Designing a nanobody against ribosome-binding factor A

Target, ribosome-binding factor A from Candidatus Falkowbacteria: MSLRTEQFSKLLKRELGEYFLKEIEFPNGCFATITRINVAPDLKYGEVWLSILPEKFVPVALKTISKRIHGFEKKFFKKSSSKFIPKLIFKLDTGESEAEEVERLIAQIQDESNSIK

Starting nanobody: QVQLVESGGGLVQTGDSLRLSCAASGRTSLIYEMGWFRQAPGKERELVAAINWDGDSTYYADFAKGRFTISRDNAKNMLYLRMSSLKPEDTAVYYCAAANSVGGPLAPHLWDYWGQGTQVTVSS

In silico complex, binder last:
């Protein structure tokens, strides 16, 4: 990641986090946080990864975000001197990659135990 | 953690209609976007149509506009594609897909879960 995209990602995370806190009303009992932002080197798109709990609120929370994101893009564009604003894609951070890695490691350990004879 | 199973494919003639179904199971609370993709022999998988969680936003590829209708029944965890005025060019394997994201139904790599596909063949 270039210094430019890293600095842009940090700015975007700060501004989007503030917007979530001030301008988006999630359902009572719903907790949504930004876990990371990955911005493409050419700044065409940005992946915003979210933790949303409890899981039953995931669709409603994503819908709420989708309804408000245009307002953020307008505010951020006016505040930024950049000619380009990346298209934001909001993805759920499920921990599925970590769970798959743990399962792979457990299976590998079991195979090694069976092979030790 | 989400399984998708397509049905309704088959052999039909030019001008016919066909309805595809997709049953979702597992952690269906993770599903926000659902869509249909297709892949003809020798071609890349391409988006046909997509629909968001509550159905108030839909997307259609240019070739599908006016001929195909996507719909979704969350109570039954079903996705549908009604295809009418079918052409030989519509011959492909059709895939059900789902995503736990919002922001665009663009490239296949942005979709998290995939079915095995159902063949649609349209004869002249």
């Amino acid at each position: 990641m270039s210094l430019r995209t890293e600095q842009f990602s940090k700015l975007l995370k700060r501004e989007l986090g503030e917007y979530f806190l001030k301008e988006i009303e999630f359902p009572n009992g719903c907790f949504a946080t930004i876990t990371r932002i990955n911005v493409a080197p050419d700044l065409k798109y940005g992946e915003v990864w979210l933790s949303i709990l409890p899981e039953k609120f995931v669709p409603v929370a994503l819908k709420t975000i989708s309804k408000r994101i245009h307002g953020f893009e307008k505010k951020f564009f006016k505040k930024s001197s950049s000619k380009f604003i990346p298209k934001l894609i909001f993805k759920l951070d499920t921990g599925e990659s970590e769970a798959e890695e743990v399962e792979r490691l457990i299976a590998q350990i079991q195979d090694e135990s069976n092979s030790i004879k | 953690q989400v399984q998708l199973v397509e049905s309704g494919g088959g052999l039909v003639q030019t001008g016919d209609s066909l309805r595809l179904s997709c049953a979702a199971s597992g952690r269906t609370s993770l599903i926000y976007e659902m869509g249909w993709f297709r892949q003809a022999p020798g071609k890349e998988r391409e988006l046909v149509a997509a629909i968001n969680w509550d159905g108030d936003s839909t997307y259609y590829a240019d070739f599908a506009k006016g001929r195909f209708t996507i719909s979704r029944d969350n109570a039954k965890n079903m996705l549908y594609l009604r295809m009418s005025s079918l052409k030989p060019e519509d011959t492909a394997v059709y895939y059900c897909a789902a995503a736990n994201s919002v922001g665009g139904p663009l490239a296949p790599h942005l979709w998290d879960y995939w079915g095995q596909g159902t063949q649609v063949t349209v004869s002249s």

The site combined a helical surface of the target, from E55 to S66, with a strand running from I89 to L92. The nanobody's CDR1 and CDR2 loops mainly faced the helical part, while CDR3 lay along the strand, hydrogen-bonded to the backbone of target F90 and L92. Numbering is sequential along each chain, not by an antibody scheme.

All structures and outcomes here were computed rather than measured, and real binding may differ. Each candidate was built from, and compared with, the best design so far, called the parent sequence.

1. N100M, in CDR3, appeared to have no effect on predicted binding. Methionine kept the asparagine's backbone hydrogen bond and contact with target L92, and also reached T94. Binder Q1 met target E96, but binder D112 lost its salt bridge to target K91. Gains and losses may have cancelled, and the parent sequence stayed.

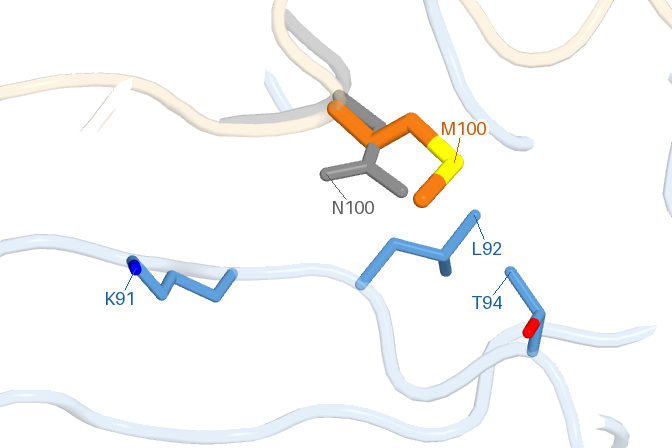
N100M near target K91, L92 and T94, with the old side chain gray, the new one orange and target residues blue. Each close-up shows one of several predicted models, with close polar atoms joined by dashes; only those that persist from model to model count as bonds in the text.

2. Variant G103Y, in CDR3, was predicted to be strongly affinity-lowering and was dropped. The glycine had only grazed target K87, L88 and I89, and with tyrosine the nanobody could not be placed reliably. The loop may have needed glycine's backbone freedom, or lacked room for a ring.

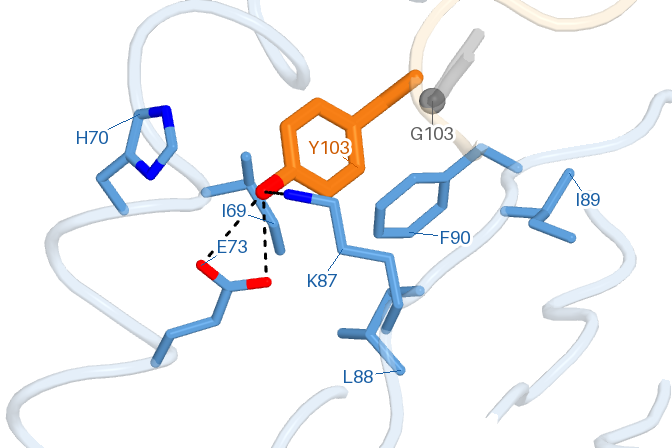
G103Y with target I69, H70, E73 and K87 to F90.

3. With D54T in CDR2, the binder was expected to bind much worse. The aspartate had rested against target K63 and formed a salt bridge with it. Neutral threonine cannot supply that charge, which may explain why no dependable complex emerged. The aspartate stayed.

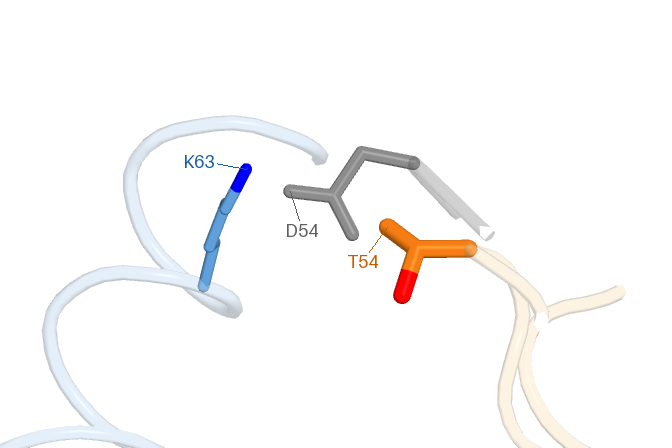
D54T beside target K63.

4. The bottom line on L30I, D54E and N100Q together was far poorer predicted binding, and all were discarded. In the parent sequence, L30 in CDR1 had touched target E55, L92 and T94, D54 had paired with target K63, and N100 had bonded to target L92. Each substitution was chemically conservative, yet the combination left the binding mode uncertain, and the blame could not be divided.

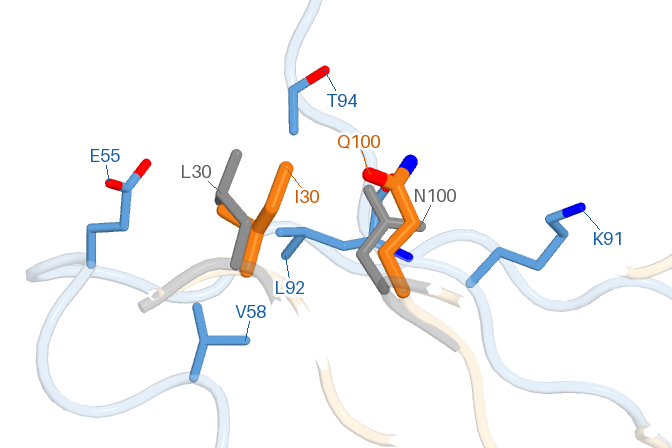
N100Q and L30I with target E55, V58, K91, L92 and T94.

5. D54E alone appeared to impair predicted binding and was not kept. Glutamate still touched target K63 but formed no salt bridge. Binder D56 also lost its bridge to that lysine, and binder W53 left target V60. Taken with D54T, this suggested that the position needed both a negative charge and aspartate's short reach.

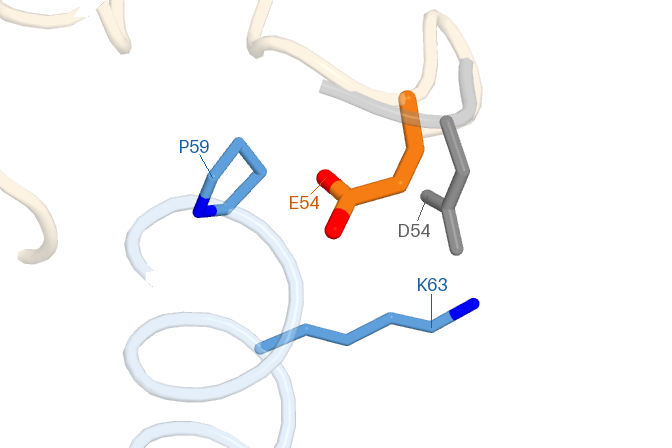
D54E with target P59 and K63.

6. Variant S101A, in CDR3, was predicted to be affinity-enhancing and became the parent sequence. Alanine lay against target K91 just as serine had, and the gains came nearby: binder N100 hydrogen-bonded to target K91, binder H109 did so to target E47, and binder L106 met target I89. Removing a hydroxyl that had no hydrogen-bond partner on the target may have let the loop settle more closely.

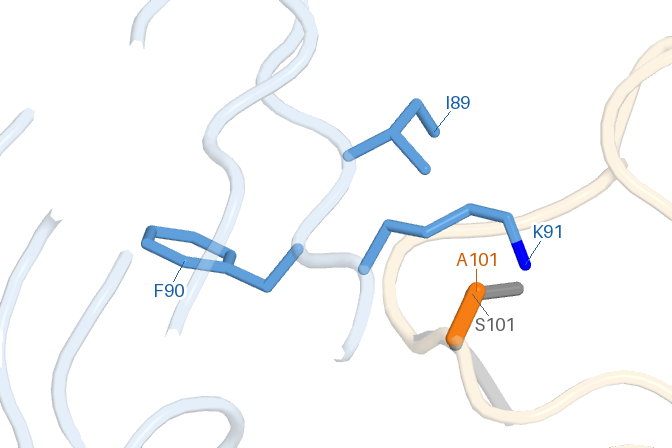
S101A with target I89, F90 and K91.

7. With N100F, the binder was expected to bind about equally well. Phenylalanine preserved the backbone bond and contact with target L92 but gave up the asparagine's hydrogen bond to K91. In CDR1, L30 gained target V58 while S29 lost its hydrogen bond to target E55. The exchange looked even, and the parent sequence stood.

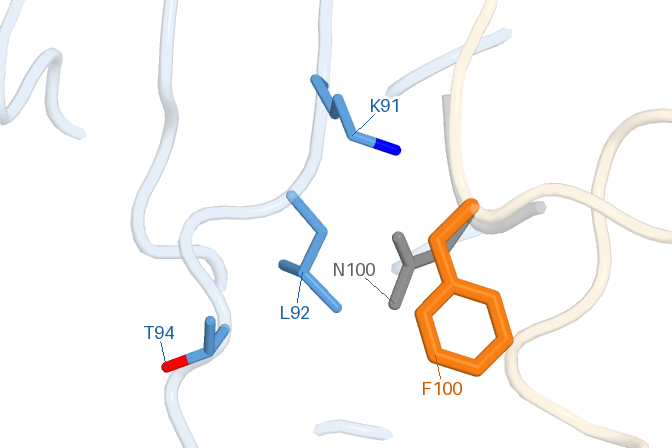
N100F with target K91, L92 and T94.

8. For N52D in CDR2, the bottom line was essentially unchanged predicted binding. The asparagine had hardly reached target K63, whereas aspartate formed a salt bridge with it. Binder D54 and D56 already served that lysine, so another carboxylate probably had little to add. It was not adopted.

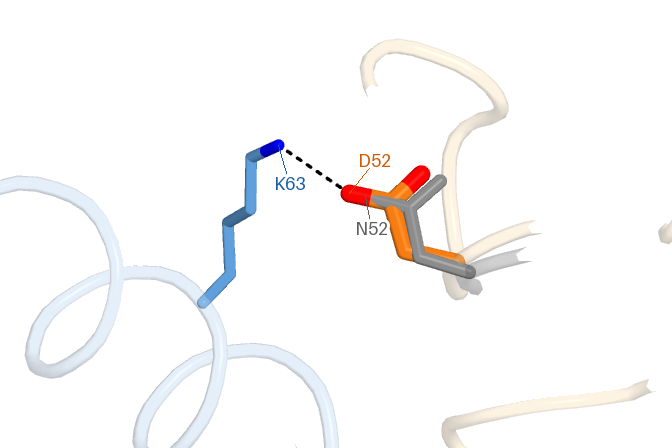
N52D beside target K63.

9. H109N, in CDR3, appeared to weaken binding in the prediction and was set aside. The histidine's hydrogen bond to target E47 gave way to a backbone-mediated bond with target K91. The links from binder N100 to target K91 and from binder L106 to target I89 also vanished. The shorter amide perhaps could not reach E47 and hold this part of the loop in place.

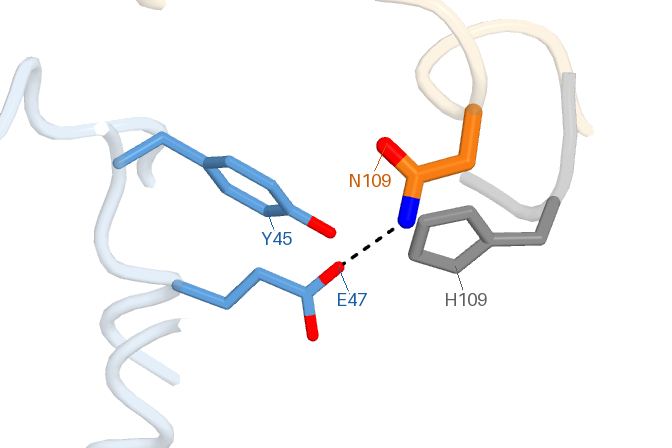
H109N with target Y45 and E47.

10. Variant D56E, in CDR2, was predicted to be sharply affinity-lowering. The aspartate had formed a salt bridge with target K63, but glutamate found no lasting partner. CDR1 shifted too: S29 and L30 lost target E55, and Y32 traded target K63 for V58. As at binder position 54, an extra methylene seemed to spoil the charge pairing, and aspartate was retained.

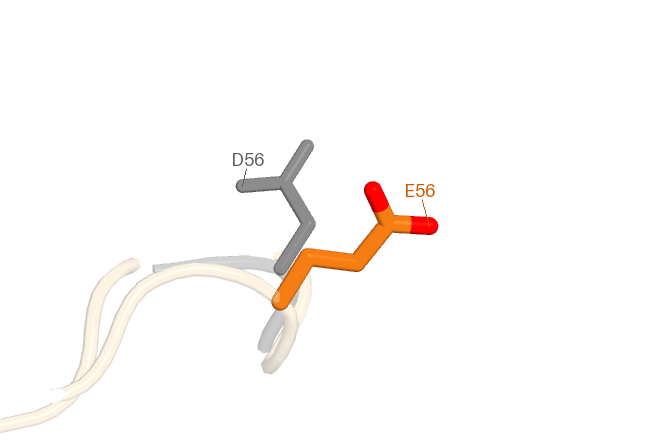
D56E, with the old binder laid onto the new pose and no target residue close enough to draw.

11. With the CDR3 substitutions N100Y, H109R and Y113P, the binder was expected to bind far worse. N100 had bonded to target K91 and L92, and H109 to target E47, while Y113 had made no stable contact. The candidate had no trustworthy placement and was dropped. Proline may have distorted the base of the loop, but none of these substitutions was tested alone.

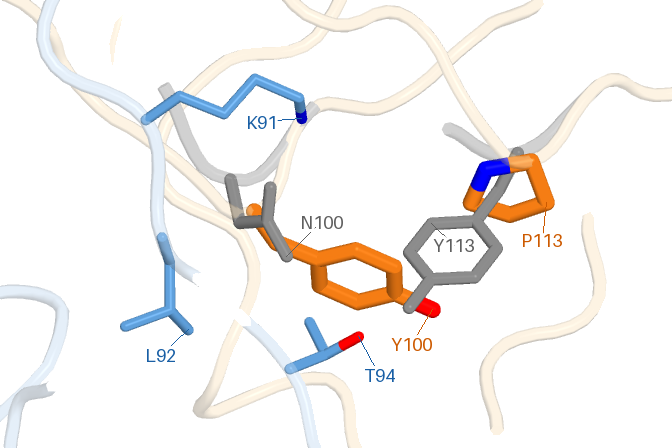
N100Y and Y113P with target K91, L92 and T94, the variant laid onto the earlier design's pose.

12. The bottom line on V102T, G104P and A107L, all in CDR3, was improved predicted binding, and this became the parent sequence. Threonine kept valine's backbone bond to target F90 and its contacts with L62 and F90, though not S66. Proline rested on target K87, which glycine had only skimmed, and leucine reached target K87 and I89, where alanine had held nothing.

Elsewhere, binder H109 gained a hydrogen bond to target Y45, and binder L30 gained target V58 and L92. Binder S29, W53 and N100 lost their links to target E55, V60 and K91, respectively. A stiffer loop with more nonpolar surface plausibly suited the strand, but the credit belonged to the group.

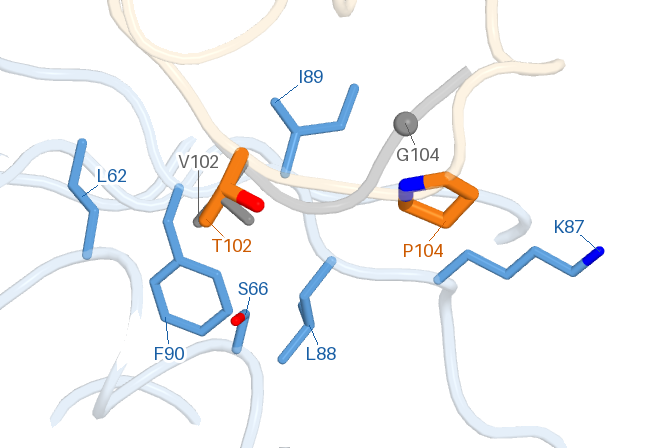
V102T and G104P with target L62, S66 and K87 to F90.

13. R27E, L30M and Y32N, all in CDR1, appeared to impair predicted binding severely and were rejected. R27 had formed a salt bridge with target E55, L30 had nestled among target E55, V58 and L92, and Y32 had covered target P59, L62 and K63. No convincing complex remained. Setting an acid opposite E55 and removing the aromatic ring were both plausible causes.

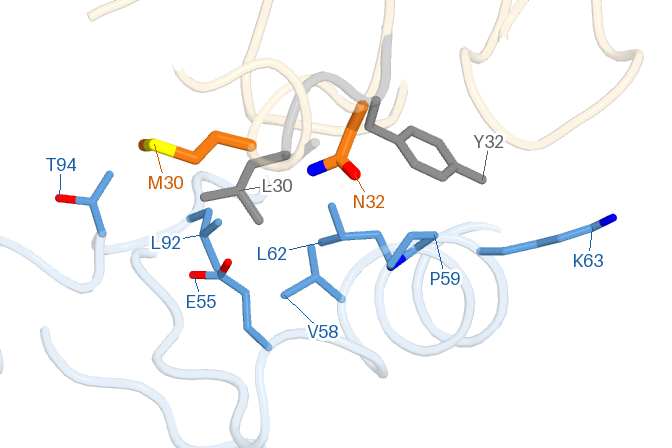
Y32N and L30M with target E55, V58, P59, L62, K63, L92 and T94, the variant laid onto the earlier design's pose.

14. The variant carrying A101S, T102V and P104G was predicted to be strongly affinity-lowering and was not kept. It restored the starting CDR3 except for L107. Serine still touched target K91 and valine regained target S66, but glycine lost target K87. Although unchanged, binder L107 lost both K87 and I89 of the target, suggesting that it depended on the surrounding loop to position it.

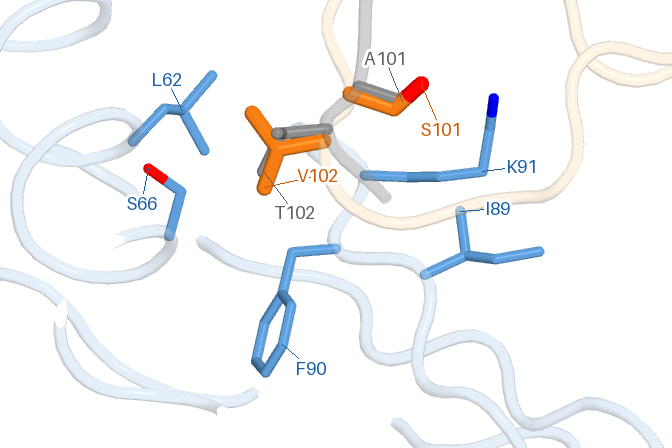
T102V and A101S with target L62, S66, I89, F90 and K91.

15. With Y32K in CDR1, the binder was expected to bind much worse, so tyrosine stayed. Its ring had spread across target P59, L62 and K63, and without it the nanobody's position became uncertain. Lysine offers no flat surface for that patch and would bring a positive charge near K63. This single substitution supported a need for the ring.

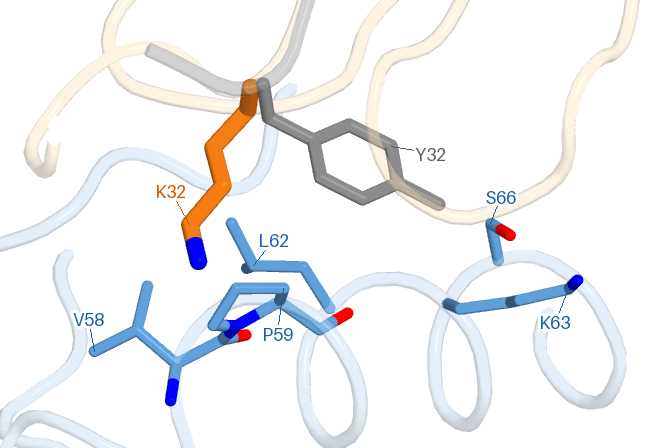
Y32K with target V58, P59, L62, K63 and S66, the variant laid onto the earlier design's pose.

16. For N100F on the current parent sequence, the bottom line was improved predicted binding, and it was carried forward. Asparagine had been making only its backbone bond to target L92. Phenylalanine kept that bond and lay against target L92 and T94, while binder W53 regained target V60.

The same substitution had been neutral in candidate 7, where it cost a hydrogen bond to target K91 and did not reach T94. Methionine had reached T94 in candidate 1, but with the loss of a salt bridge elsewhere. Extra nonpolar contact here seemed to pay only when no polar link to K91 was sacrificed.

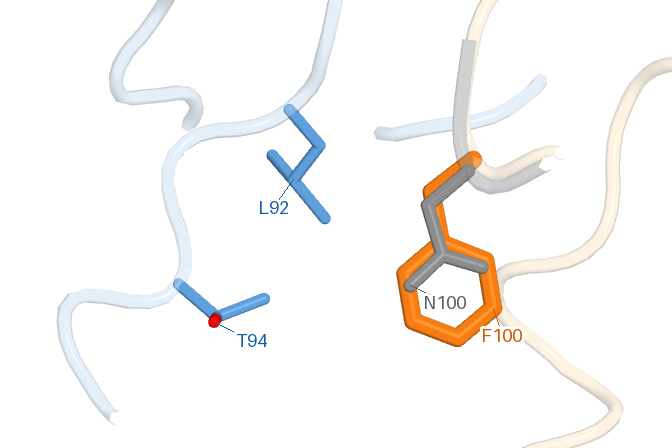
N100F with target L92 and T94.

17. S29T and L30W in CDR1, with P104L in CDR3, appeared to reduce predicted binding greatly and were discarded. Threonine, like serine, only brushed target P59. Tryptophan hydrogen-bonded to target E55 and still touched L92, but lost leucine's contact with V58. The new L104 held no contact, and binder L107 again came away from target K87 and I89. This echoed candidate 14 and hinted that proline positioned L107, although both candidates carried other substitutions.

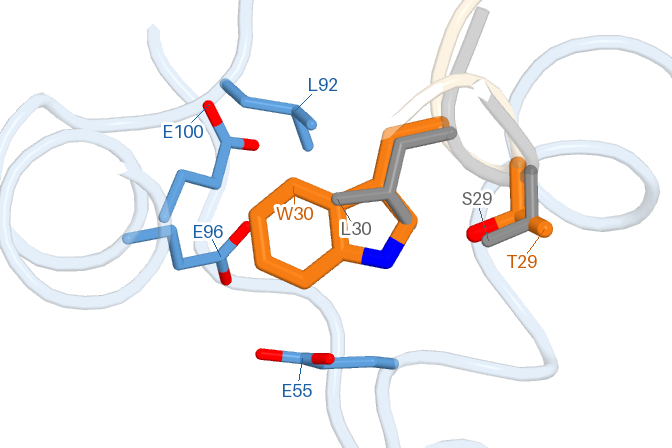
L30W and S29T with target E55, L92, E96 and E100, the old binder laid onto the new pose.

18. The variant combining F100P, T102R and L107S in CDR3 was predicted to be strongly affinity-lowering and was dropped. F100 and T102 had made the backbone bonds to target L92 and F90, and L107 had covered target K87 and I89. The complex could no longer be modelled with confidence. Proline lacks a backbone NH, arginine is bulky and charged, and serine offers little nonpolar surface, so any of them could have disturbed the fit.

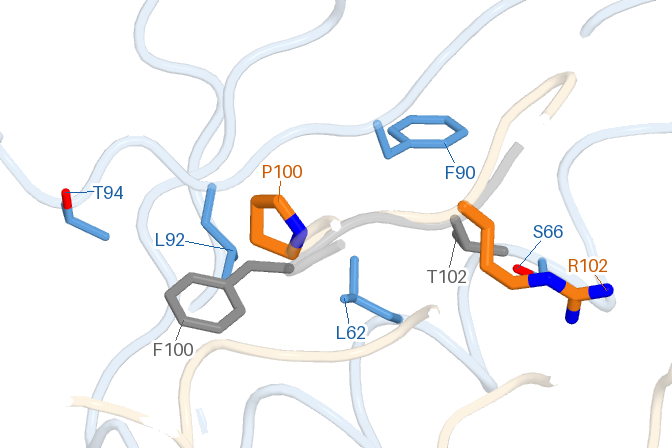
T102R and F100P with target L62, S66, F90, L92 and T94.

The best design was candidate 16, carrying N100F, S101A, V102T, G104P and A107L. Its interface was modelled confidently, and it was predicted to bind far better than the start.

Final nanobody: QVQLVESGGGLVQTGDSLRLSCAASGRTSLIYEMGWFRQAPGKERELVAAINWDGDSTYYADFAKGRFTISRDNAKNMLYLRMSSLKPEDTAVYYCAAAFATGPPLLPHLWDYWGQGTQVTVSS

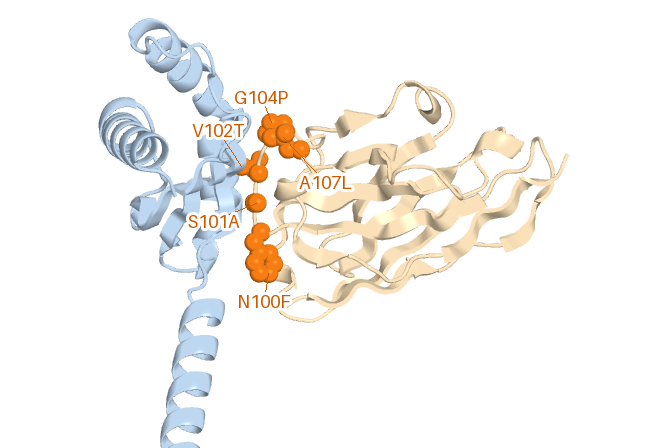
The whole final complex, with the target pale blue, the binder pale orange and side chains that differ from the start as orange spheres.

Along the target's strand, the predictions favored a CDR3 with backbone bonds from binder positions 100 and 102 to target L92 and F90. They favored a small nonpolar residue at 101, glycine at 103, and threonine 102, proline 104 and leucine 107 as a set, the last two covering target K87 and I89. In that setting, phenylalanine at 100 suited target L92 and T94. Histidine at 109 reached target Y45, and aspartate at 112 paired with target K91.

On the helical surface, the favored design held short acids at binder positions 54 and 56 for target K63, and aromatic rings at 32 and 53 around target P59. It also kept leucine at 30 against target V58 and L92, and arginine at 27 opposite target E55 and E96. The predictions argued against lengthening either aspartate, removing the charge at 54, or placing lysine at 32, tyrosine at 103 or asparagine at 109. Replacing proline 104 also looked risky, though it was never tested alone.